Designing a helical minibinder against a ribonuclease P protein

The surface this binder covers is made mostly of loops: a stretch near the target's N-terminus, a short turn containing glycine and proline, and a proline-rich segment leading out of a helix. The target is the protein component of ribonuclease P from Desulfuromonas, and the binder is a three-helix design of 94 residues.

Target sequence: MVNSILETLKFPSVYRLRRRKEFNDTWNRGKKYHTDHFIVIILENKLGPTRLGITASRKVGGAVQRNRVKRLLREVFRTNYPVLKHPVDFSIIAKKGSTSLTYEEVQSEIKHLLTG

Starting binder: MSKEFAIMINFLISQVQYFMGQPGGLPKKAEKLAKEAIKLLIKAKKDEKKIKKLAKKTEEKRDKLRELVKQGKVEEGKKLLEEIAEEMVKFLKQ

Computed backbone of the complex, before any changes:
């Protein structure tokens, strides 16, 4: 596990939540914050690196639109989370309308939750 | 694994990722030292006494770096990251 952390370091990128159990844990135990176009769920982790998971269902848009909003979220996340002292798991659920947002609009909606 | 270990690993990874994405990137010396510090921290992760002592020793500077990042003082931040990483490497090698 620890060596896999080194092997998965992506610069400039962020570790991701990937397993269903990880997403379920954040939903069940995390603190939930609603914005106009997102639900942001925050759960302290003890693994070391802060991680980001993104859920965007087909109700949000087509595959290209969903991948675009995921990329915007990852970029906003990457530039803001370094001020956090304690590692957390972030799970972000995209709502309808989120795929039409610019980078600046996404940032304005969630930055304050990422810098906490 | 200790809370102090998680805090220090999160610190090194997040700061390296941040500065790599800034104009000019992260100087190679700072990057090398940060990666070495991560490796040494992982080797030492079960030595909770050593990890806790290192966390206490570096806490003030780590807090200062987070403030520099918040203030957008990128070049000062890069220099402080190198300093912290070097201190960690020296401590962990003893």
């Amino acid at each position: 596990m620890v060596n896999s952390i080194l092997e998965t370091l992506k610069f400039p990128s962020v570790y991701r939540l990937r397993r269903r159990k990880e997403f379920n844990d954040t939903w069940n135990r995390g603190k939930k914050y609603h914005t106009d176009h997102f639900i942001v769920i925050i759960l302290e982790n003890k693994l070391g690196p802060t991680r980001l998971g993104i859920t965007a269902s087909r109700k949000v848009g087509g595959a290209v639109q969903r991948n675009r909003v995921k990329r915007l979220l990852r970029e906003v996340f990457r530039t803001n989370y370094p001020v956090l002292k304690h590692p957390v798991d972030f799970s972000i659920i995209a709502k309808k309308g989120s795929t039409s947002l610019t980078y600046e609009e996404v940032q304005s909606e969630i930055k304050h939750l990422l810098t906490g | 694994m200790s809370k102090e270990f998680a805090i220090m690993i999160n610190f090194l990874i997040s700061q390296v990722q941040y500065f790599m994405g800034q104009p000019g990137g992260l100087p190679k010396k700072a990057e090398k030292l940060a990666k070495e510090a991560i490796k040494l921290l992982i080797k030492a992760k079960k030595d909770e006494k050593k990890i806790k002592k290192l966390a206490k020793k570096t806490e003030e500077k780590r807090d200062k770096l987070r403030e520099l990042v918040k203030q957008g003082k990128v070049e000062e931040g890069k220099k402080l990251l190198e300093e912290i990483a070097e201190e960690m490497v020296k401590f962990l090698k003893q």

Nothing here is measured: the structures are computed, and every outcome is a prediction about the interface. Each round makes two substitutions in the best binder so far, called the parent, and is judged against it.

Round 1. The substitutions are K3I and N10Y, both in helix 1. Binder K3 has no regular contact with the target, while N10 hydrogen-bonds to the backbone and side chain of target T50 and rests against P87. The modelled interface deteriorates sharply, and the starting design remains the parent. The variant cannot be placed reliably, but a bulky tyrosine seems unlikely to reproduce asparagine's short-range hydrogen bonds.

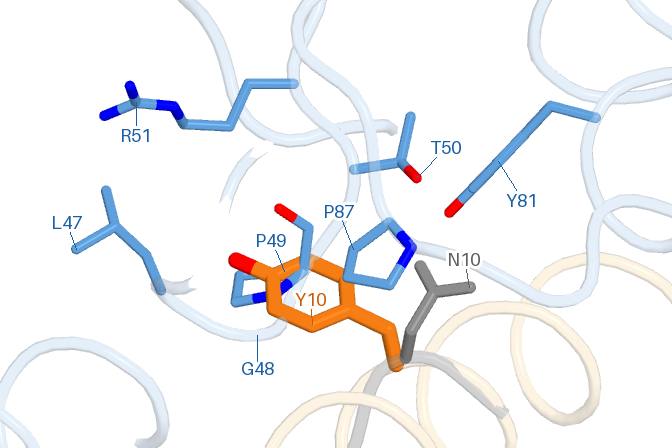
N10Y laid onto the parent's pose near target G48, T50 and P87, with the old side chain gray, the new one orange and target residues blue. The close-ups each come from a single predicted structure, whose polar contacts are dashed; only those that persist from model to model count as bonds in the text.

Round 2. A6F changes a helix 1 alanine lying against target K46, and R66H a helix 3 arginine lying along target V83 and K85. The pair is predicted to destabilize the complex greatly and is dropped. No trustworthy pose emerges. Phenylalanine may need more room than the alanine site offers, though histidine's shorter reach could also matter.

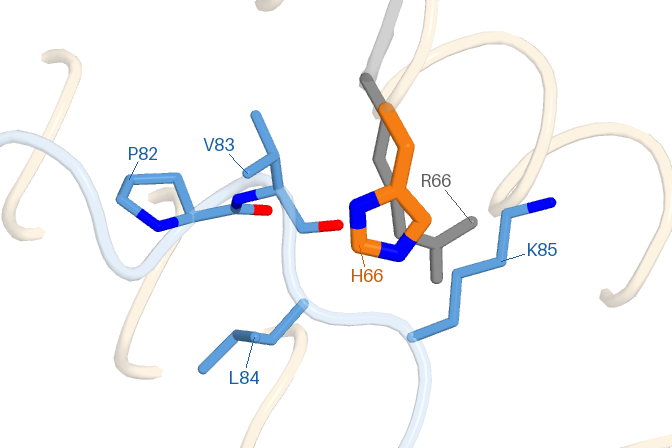
R66H beside target V83, L84 and K85.

Round 3. K3Y is paired with V69M. Binder K3 makes no lasting contact, and V69, in helix 3, touches target V83. A large predicted loss follows, leaving the parent unchanged. Both new side chains are bulkier, but without a dependable model of the complex the cause stays open.

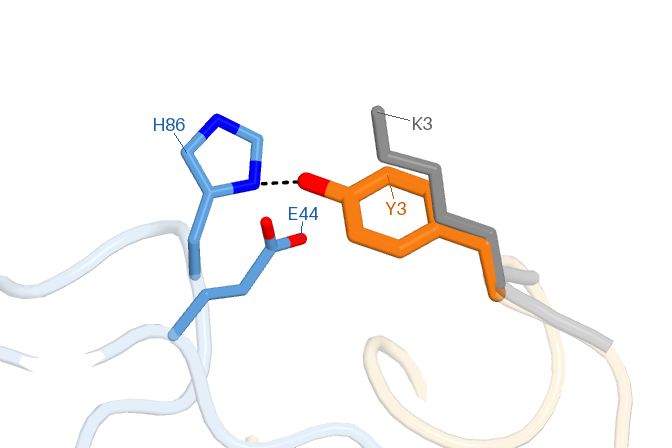
K3Y near target E44 and H86.

Round 4. S14A removes a hydroxyl from a helix 1 residue that sits against target Y81 and P82, and K45E reverses the charge of a binder loop residue with no steady contact. The modelled interface deteriorates, so neither is kept. The binding pose is uncertain; the serine's polarity may be useful, but the charge reversal cannot be ruled out.

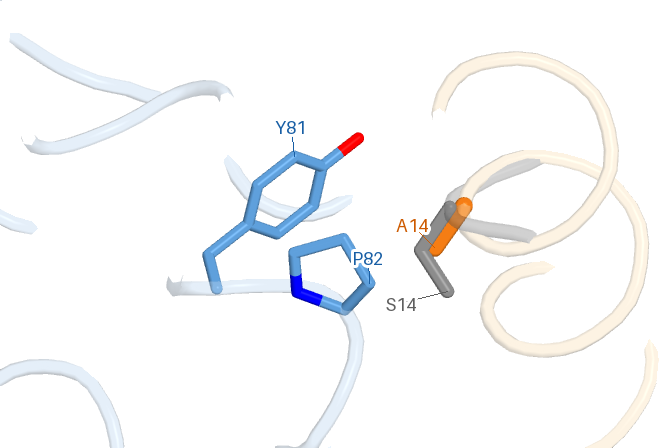
S14A next to target Y81 and P82.

Round 5. N10D and Q17H alter two amides on helix 1. Binder N10 bonds to target T50, and Q17 touches target F11 and hydrogen-bonds to Y81. The result is a predicted loss, and the pair is discarded. Again the binder has no convincing placement. Aspartate keeps asparagine's shape but lacks its hydrogen-bond donor, and histidine is less flexible than glutamine, so either might contribute.

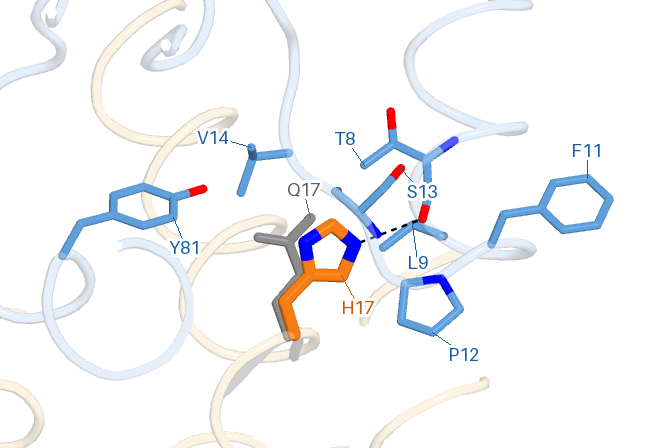
Q17H among target F11, P12 and Y81.

Round 6. V16T acts on a helix 1 valine touching target F11, and E59W on a helix 3 glutamate that forms a salt bridge with target K85. These are predicted to destabilize the complex severely, and the parent stands. There is no reliable pose to inspect. On chemical grounds, threonine puts a hydroxyl into a nonpolar contact, and tryptophan cannot supply the charge that pairs with the lysine.

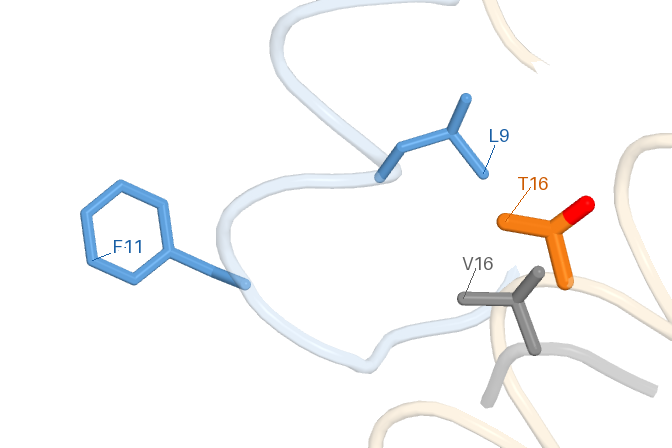
V16T beside target L9 and F11.

Round 7. The next pair is Q15M and K45T. Binder Q15, in helix 1, hydrogen-bonds to the backbone of target P82, while K45 has no consistent partner. The modelled interface improves, and this variant becomes the parent. M15 lies against target V83, and T45 only grazes target N3. Binder N10 adds a hydrogen bond to the backbone of target L84, Q17 trades its bond to target Y81 for packing, and S14 and Y18 leave target P82. Methionine plausibly suits the nonpolar valine, although the gain could come from either substitution or from this resettling of the helix.

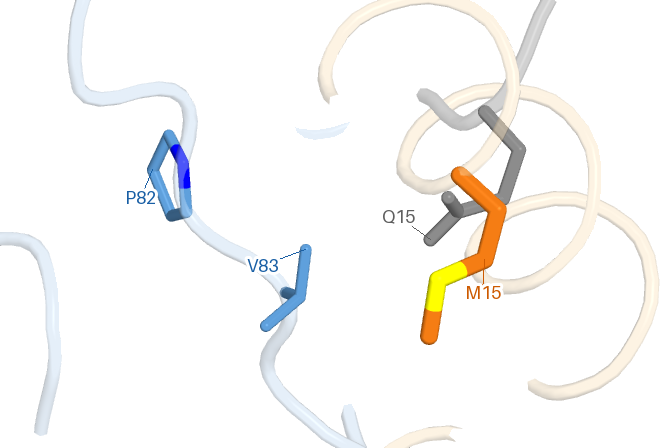
Q15M next to target P82 and V83.

Round 8. Y18R replaces a helix 1 tyrosine now resting on target V83, and L65A trims a helix 3 leucine that does not regularly meet the target. Together they are predicted to stabilize the complex, and both are carried forward. R18 keeps the V83 contact, adds one with target Y81 and hydrogen-bonds to that residue's backbone; A65 stays clear of the target. Arginine can pack with its aliphatic stem while donating a hydrogen bond from its tip, which makes it the likelier contributor, though it is not tested alone.

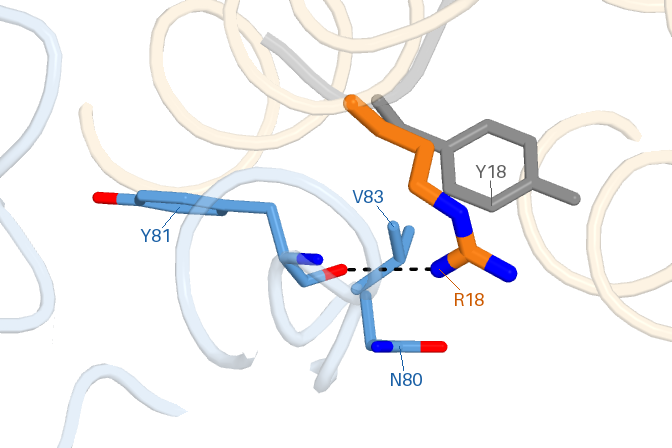
Y18R with target N80, Y81 and V83.

Round 9. N10L comes with V16W. In this parent, binder N10 makes a backbone-to-backbone hydrogen bond with target G48, bonds to the backbones of T50 and L84 and the side chain of T50, and touches P87. Binder V16 meets target F11. The predicted loss is large, and both are rejected. No credible pose is found. Leucine is close to asparagine in size but has no side-chain hydrogen bonding, and tryptophan may crowd the phenylalanine.

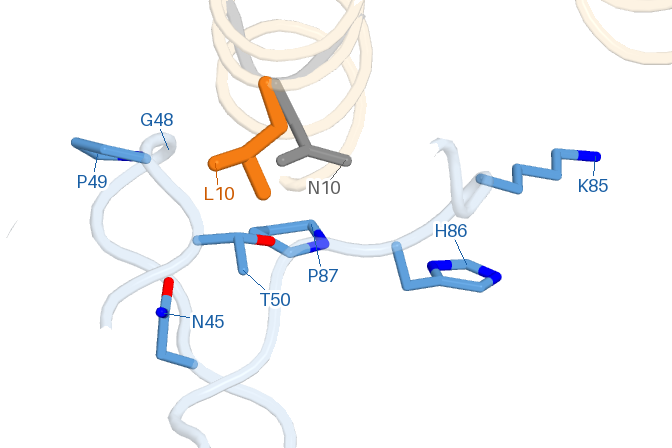
N10L laid onto the parent's pose among target G48, T50 and P87.

Round 10. A6M and S14I enlarge two small helix 1 residues, which touch target K46 and Y81 respectively. The modelled interface deteriorates badly, so the parent is retained. M6 only brushes target K46 and L47, while I14 contacts target Y81 and V83. A few contacts appear elsewhere, but binder N10 loses its bond to target L84, I7 leaves target H86, and I13 leaves target P49. The added bulk probably keeps the helix from seating closely.

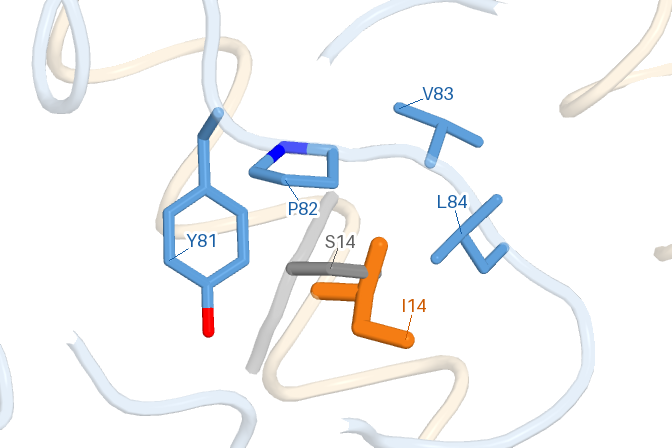
S14I against target Y81 and V83.

Round 11. V16A shortens the binder valine on target F11, and R66H replaces the arginine on target K85. This combination is predicted to destabilize the complex and goes no further. A16 still reaches F11, H66 touches target V83, L84 and K85, and binder D63 gains a salt bridge with K85. However, binder Q17 loses a hydrogen bond to the backbone of target P12. That loss, or thinner coverage of F11, may outweigh the additions.

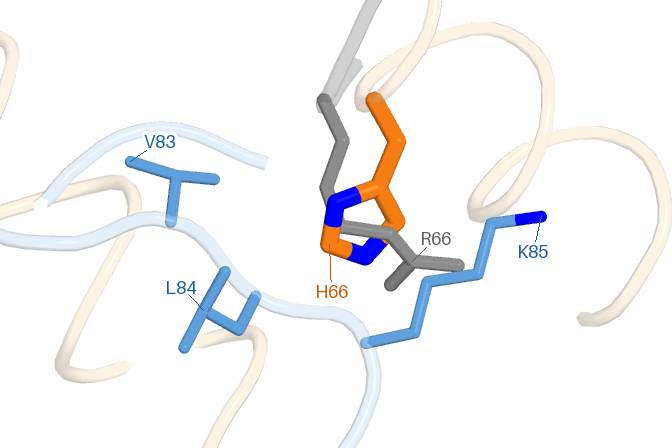
R66H alongside target V83, L84 and K85.

Round 12. N10L is now combined with Q17S. Binder N10 holds its bonds to target G48, T50 and L84, and Q17 bonds to the backbone of target P12 and leans on Y81. A heavy predicted loss leaves the parent in place. The complex cannot be modelled with confidence. Leucine lacks the amide, and serine is probably too short to span P12 and Y81, so two polar attachments may disappear at once.

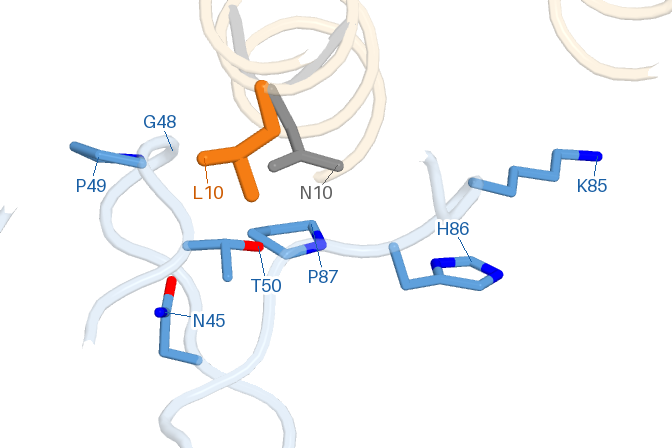
N10L laid onto the parent's pose near target P49, T50 and P87.

Round 13. F5L in helix 1 and K53E in helix 3 change residues that have no stable contact with the target. The outcome is a predicted gain, and the variant takes over as parent. Neither L5 nor E53 makes a steady contact, so the contacts do not explain it. An effect on the binder's own fold, or on its charge facing a basic target, is conceivable.

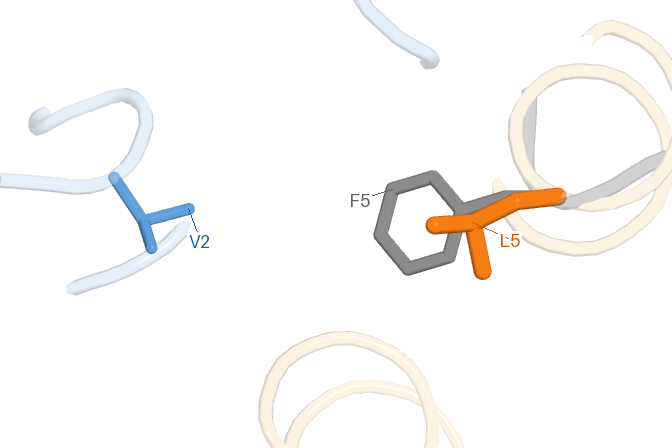
F5L near target V2.

Round 14. M1P changes the binder's first residue, which lies on target L47, and S14L changes the serine now touching target Y81 and V83. The modelled interface deteriorates steeply, and neither is adopted. P1 just skims target K46, and L14 keeps only Y81. Binder M20, I42 and K70 pick up contacts with target F11, I5 and V83 respectively. Alanine, isoleucine and leucine at position 14 have each been part of a loss, suggesting that it prefers something both small and polar, although the lost L47 contact may count here too.

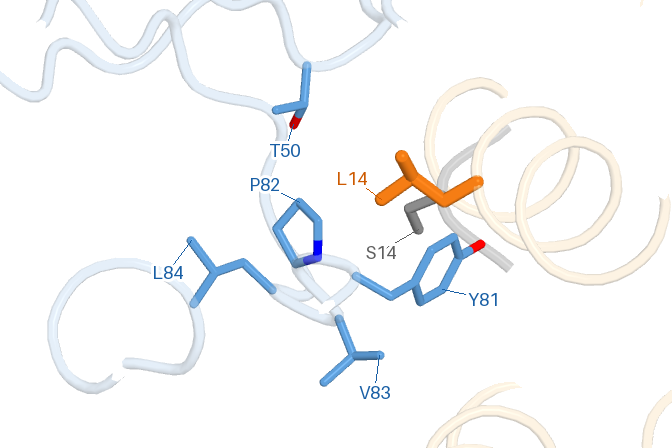
S14L beside target Y81, P82 and V83.

Round 15. N10D is tried with E31Y. Binder N10 links target G48, T50 and L84, whereas E31, in helix 2, hardly reaches target F11. The pair is predicted to destabilize the complex and is set aside. D10 keeps both T50 bonds and touches target P49 and P87, but the G48 and L84 bonds vanish. Y31 packs against target L9 and bonds to its backbone. Despite further new contacts, binder A6 comes off target K46, and I7 off target K85 and H86. A carboxylate cannot donate a hydrogen bond to a backbone carbonyl, which may account for losing L84.

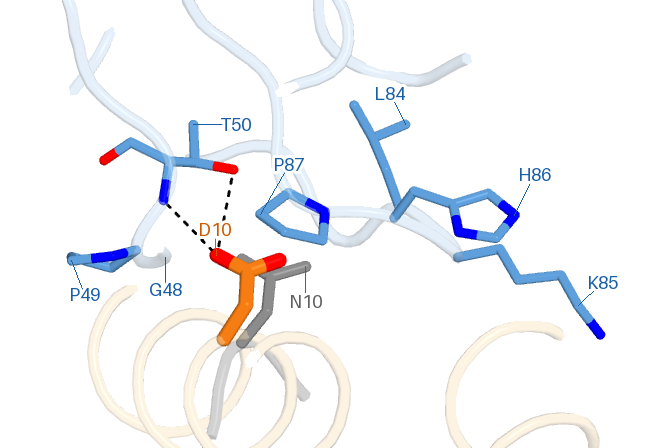
N10D among target G48, T50, L84 and P87.

Round 16. N10F replaces the same hydrogen-bonding asparagine, and Q22S shortens a binder loop residue at the fringe of target T79. The predicted loss is large, and the parent carries on. F10 touches target L47 and P87 without any hydrogen bonds, and S22 has no steady contact. The binder shifts, with M1, A6 and I7 leaving target L47, K46 and K85 respectively. The ring probably cannot fit where the amide sat.

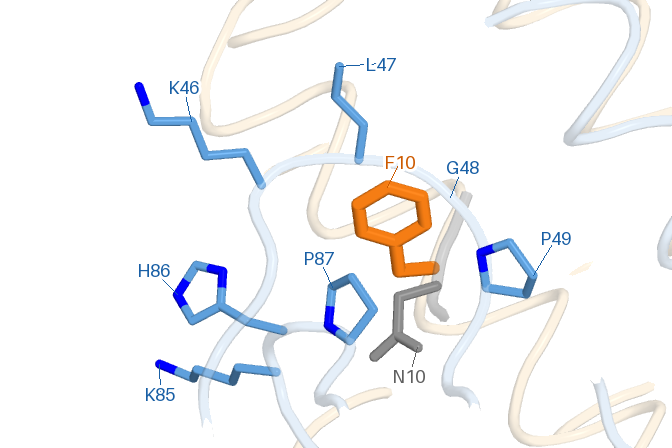
N10F near target L47 and P87.

Round 17. N10D and Q17H return on the current parent, where binder N10 bonds to target G48, T50 and L84, and Q17 bonds to target P12 and touches Y81. The modelled interface deteriorates, so the pair is again left behind. D10 retains T50 but loses G48 and L84, while H17 packs between target F11 and Y81 without the P12 bond. Binder S14 gains a bond to target P82 and D63 a salt bridge with target K85, but M1, A6 and I7 each lose a contact. These additions apparently do not replace what the two amides provide.

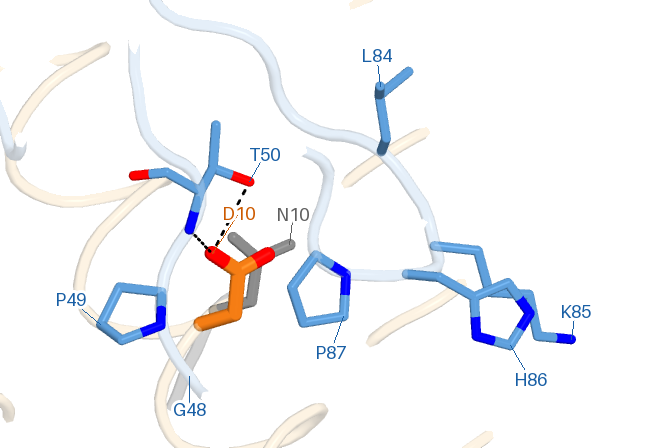
N10D with target P49, T50, L84 and P87.

Round 18. N10R is paired with K70Q. Binder N10 has its usual network around target T50, and K70, in helix 3, touches the target's last residue, G116. The substitutions are predicted to destabilize the complex strongly and are not kept. R10 bonds to the backbone of target K46 and still touches P87, but the original hydrogen bonds are gone, and Q70 loses G116. The pose moves, bringing binder Q17 to target S13 and Y15 and costing M1, A6 and I7 contacts. Arginine can donate hydrogen bonds but seems too long for this site.

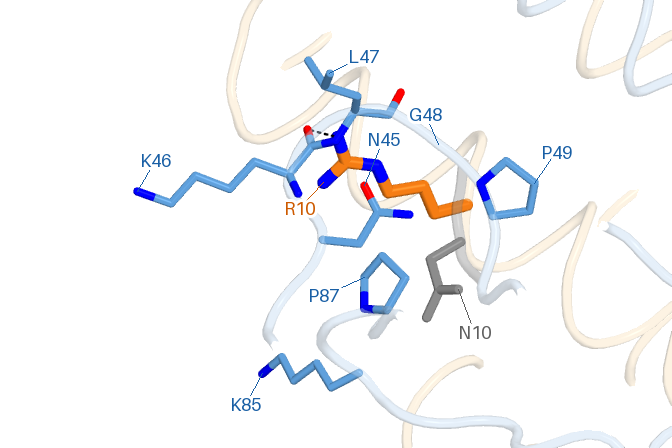
N10R near target K46 and P87.

Round 19. I7M changes a helix 1 isoleucine lying on target K85 and H86, and Q17K changes the glutamine between target P12 and Y81. There is a predicted loss, and the parent stays. M7 keeps both contacts, and K17 keeps the P12 bond and Y81 while adding target Y15. Yet binder M1, A6 and I9 lose target L47, K46 and G48 respectively. The start of helix 1 appears to loosen, though which substitution causes this is unclear.

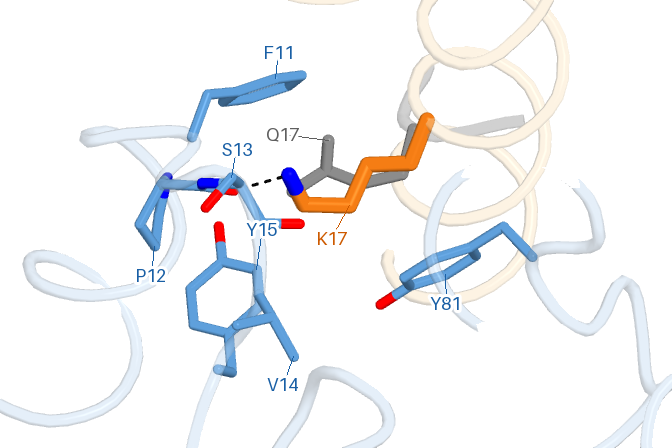
Q17K among target P12, Y15 and Y81.

The best design is the one made in round 13, carrying F5L, Q15M, Y18R, K45T, K53E and L65A. Its modelled interface is confidently placed and is a large improvement on the start.

Final binder: MSKELAIMINFLISMVQRFMGQPGGLPKKAEKLAKEAIKLLIKATKDEKKIKELAKKTEEKRDKARELVKQGKVEEGKKLLEEIAEEMVKFLKQ

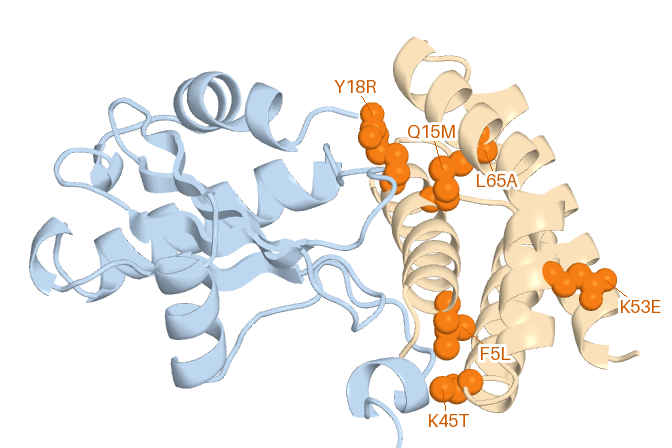
The whole final complex, with the target pale blue, the binder pale orange and the side chains that differ from the start as orange spheres.

The predictions favor a binder whose first helix lies close against the target's loops, with asparagine at position 10 linking target G48, T50 and L84. Every replacement there accompanies a predicted loss, least severe with the similarly shaped aspartate. They also favor a small residue at 6 against target K46, serine at 14 beside target Y81 and V83, glutamine at 17 reaching the backbone of target P12, and arginine at 18 bonding to the backbone of target Y81. Methionine at 15 arrives with a predicted gain, but its contact with target V83 does not persist in the final model.

Around that polar center, the models prefer moderate nonpolar side chains: binder I7 on target K85 and H86, I13 on target L6, Y15 and P49, V16 and I38 on target F11, and V69 on target V83. Binder E59 and R66 meet target K85 through a salt bridge and packing respectively. Since substitutions always come in pairs, these preferences are inferences. What the predictions advise against is bulk at 6, 10 or 14, and trading hydrogen bonds to the target's backbone for extra contacts elsewhere.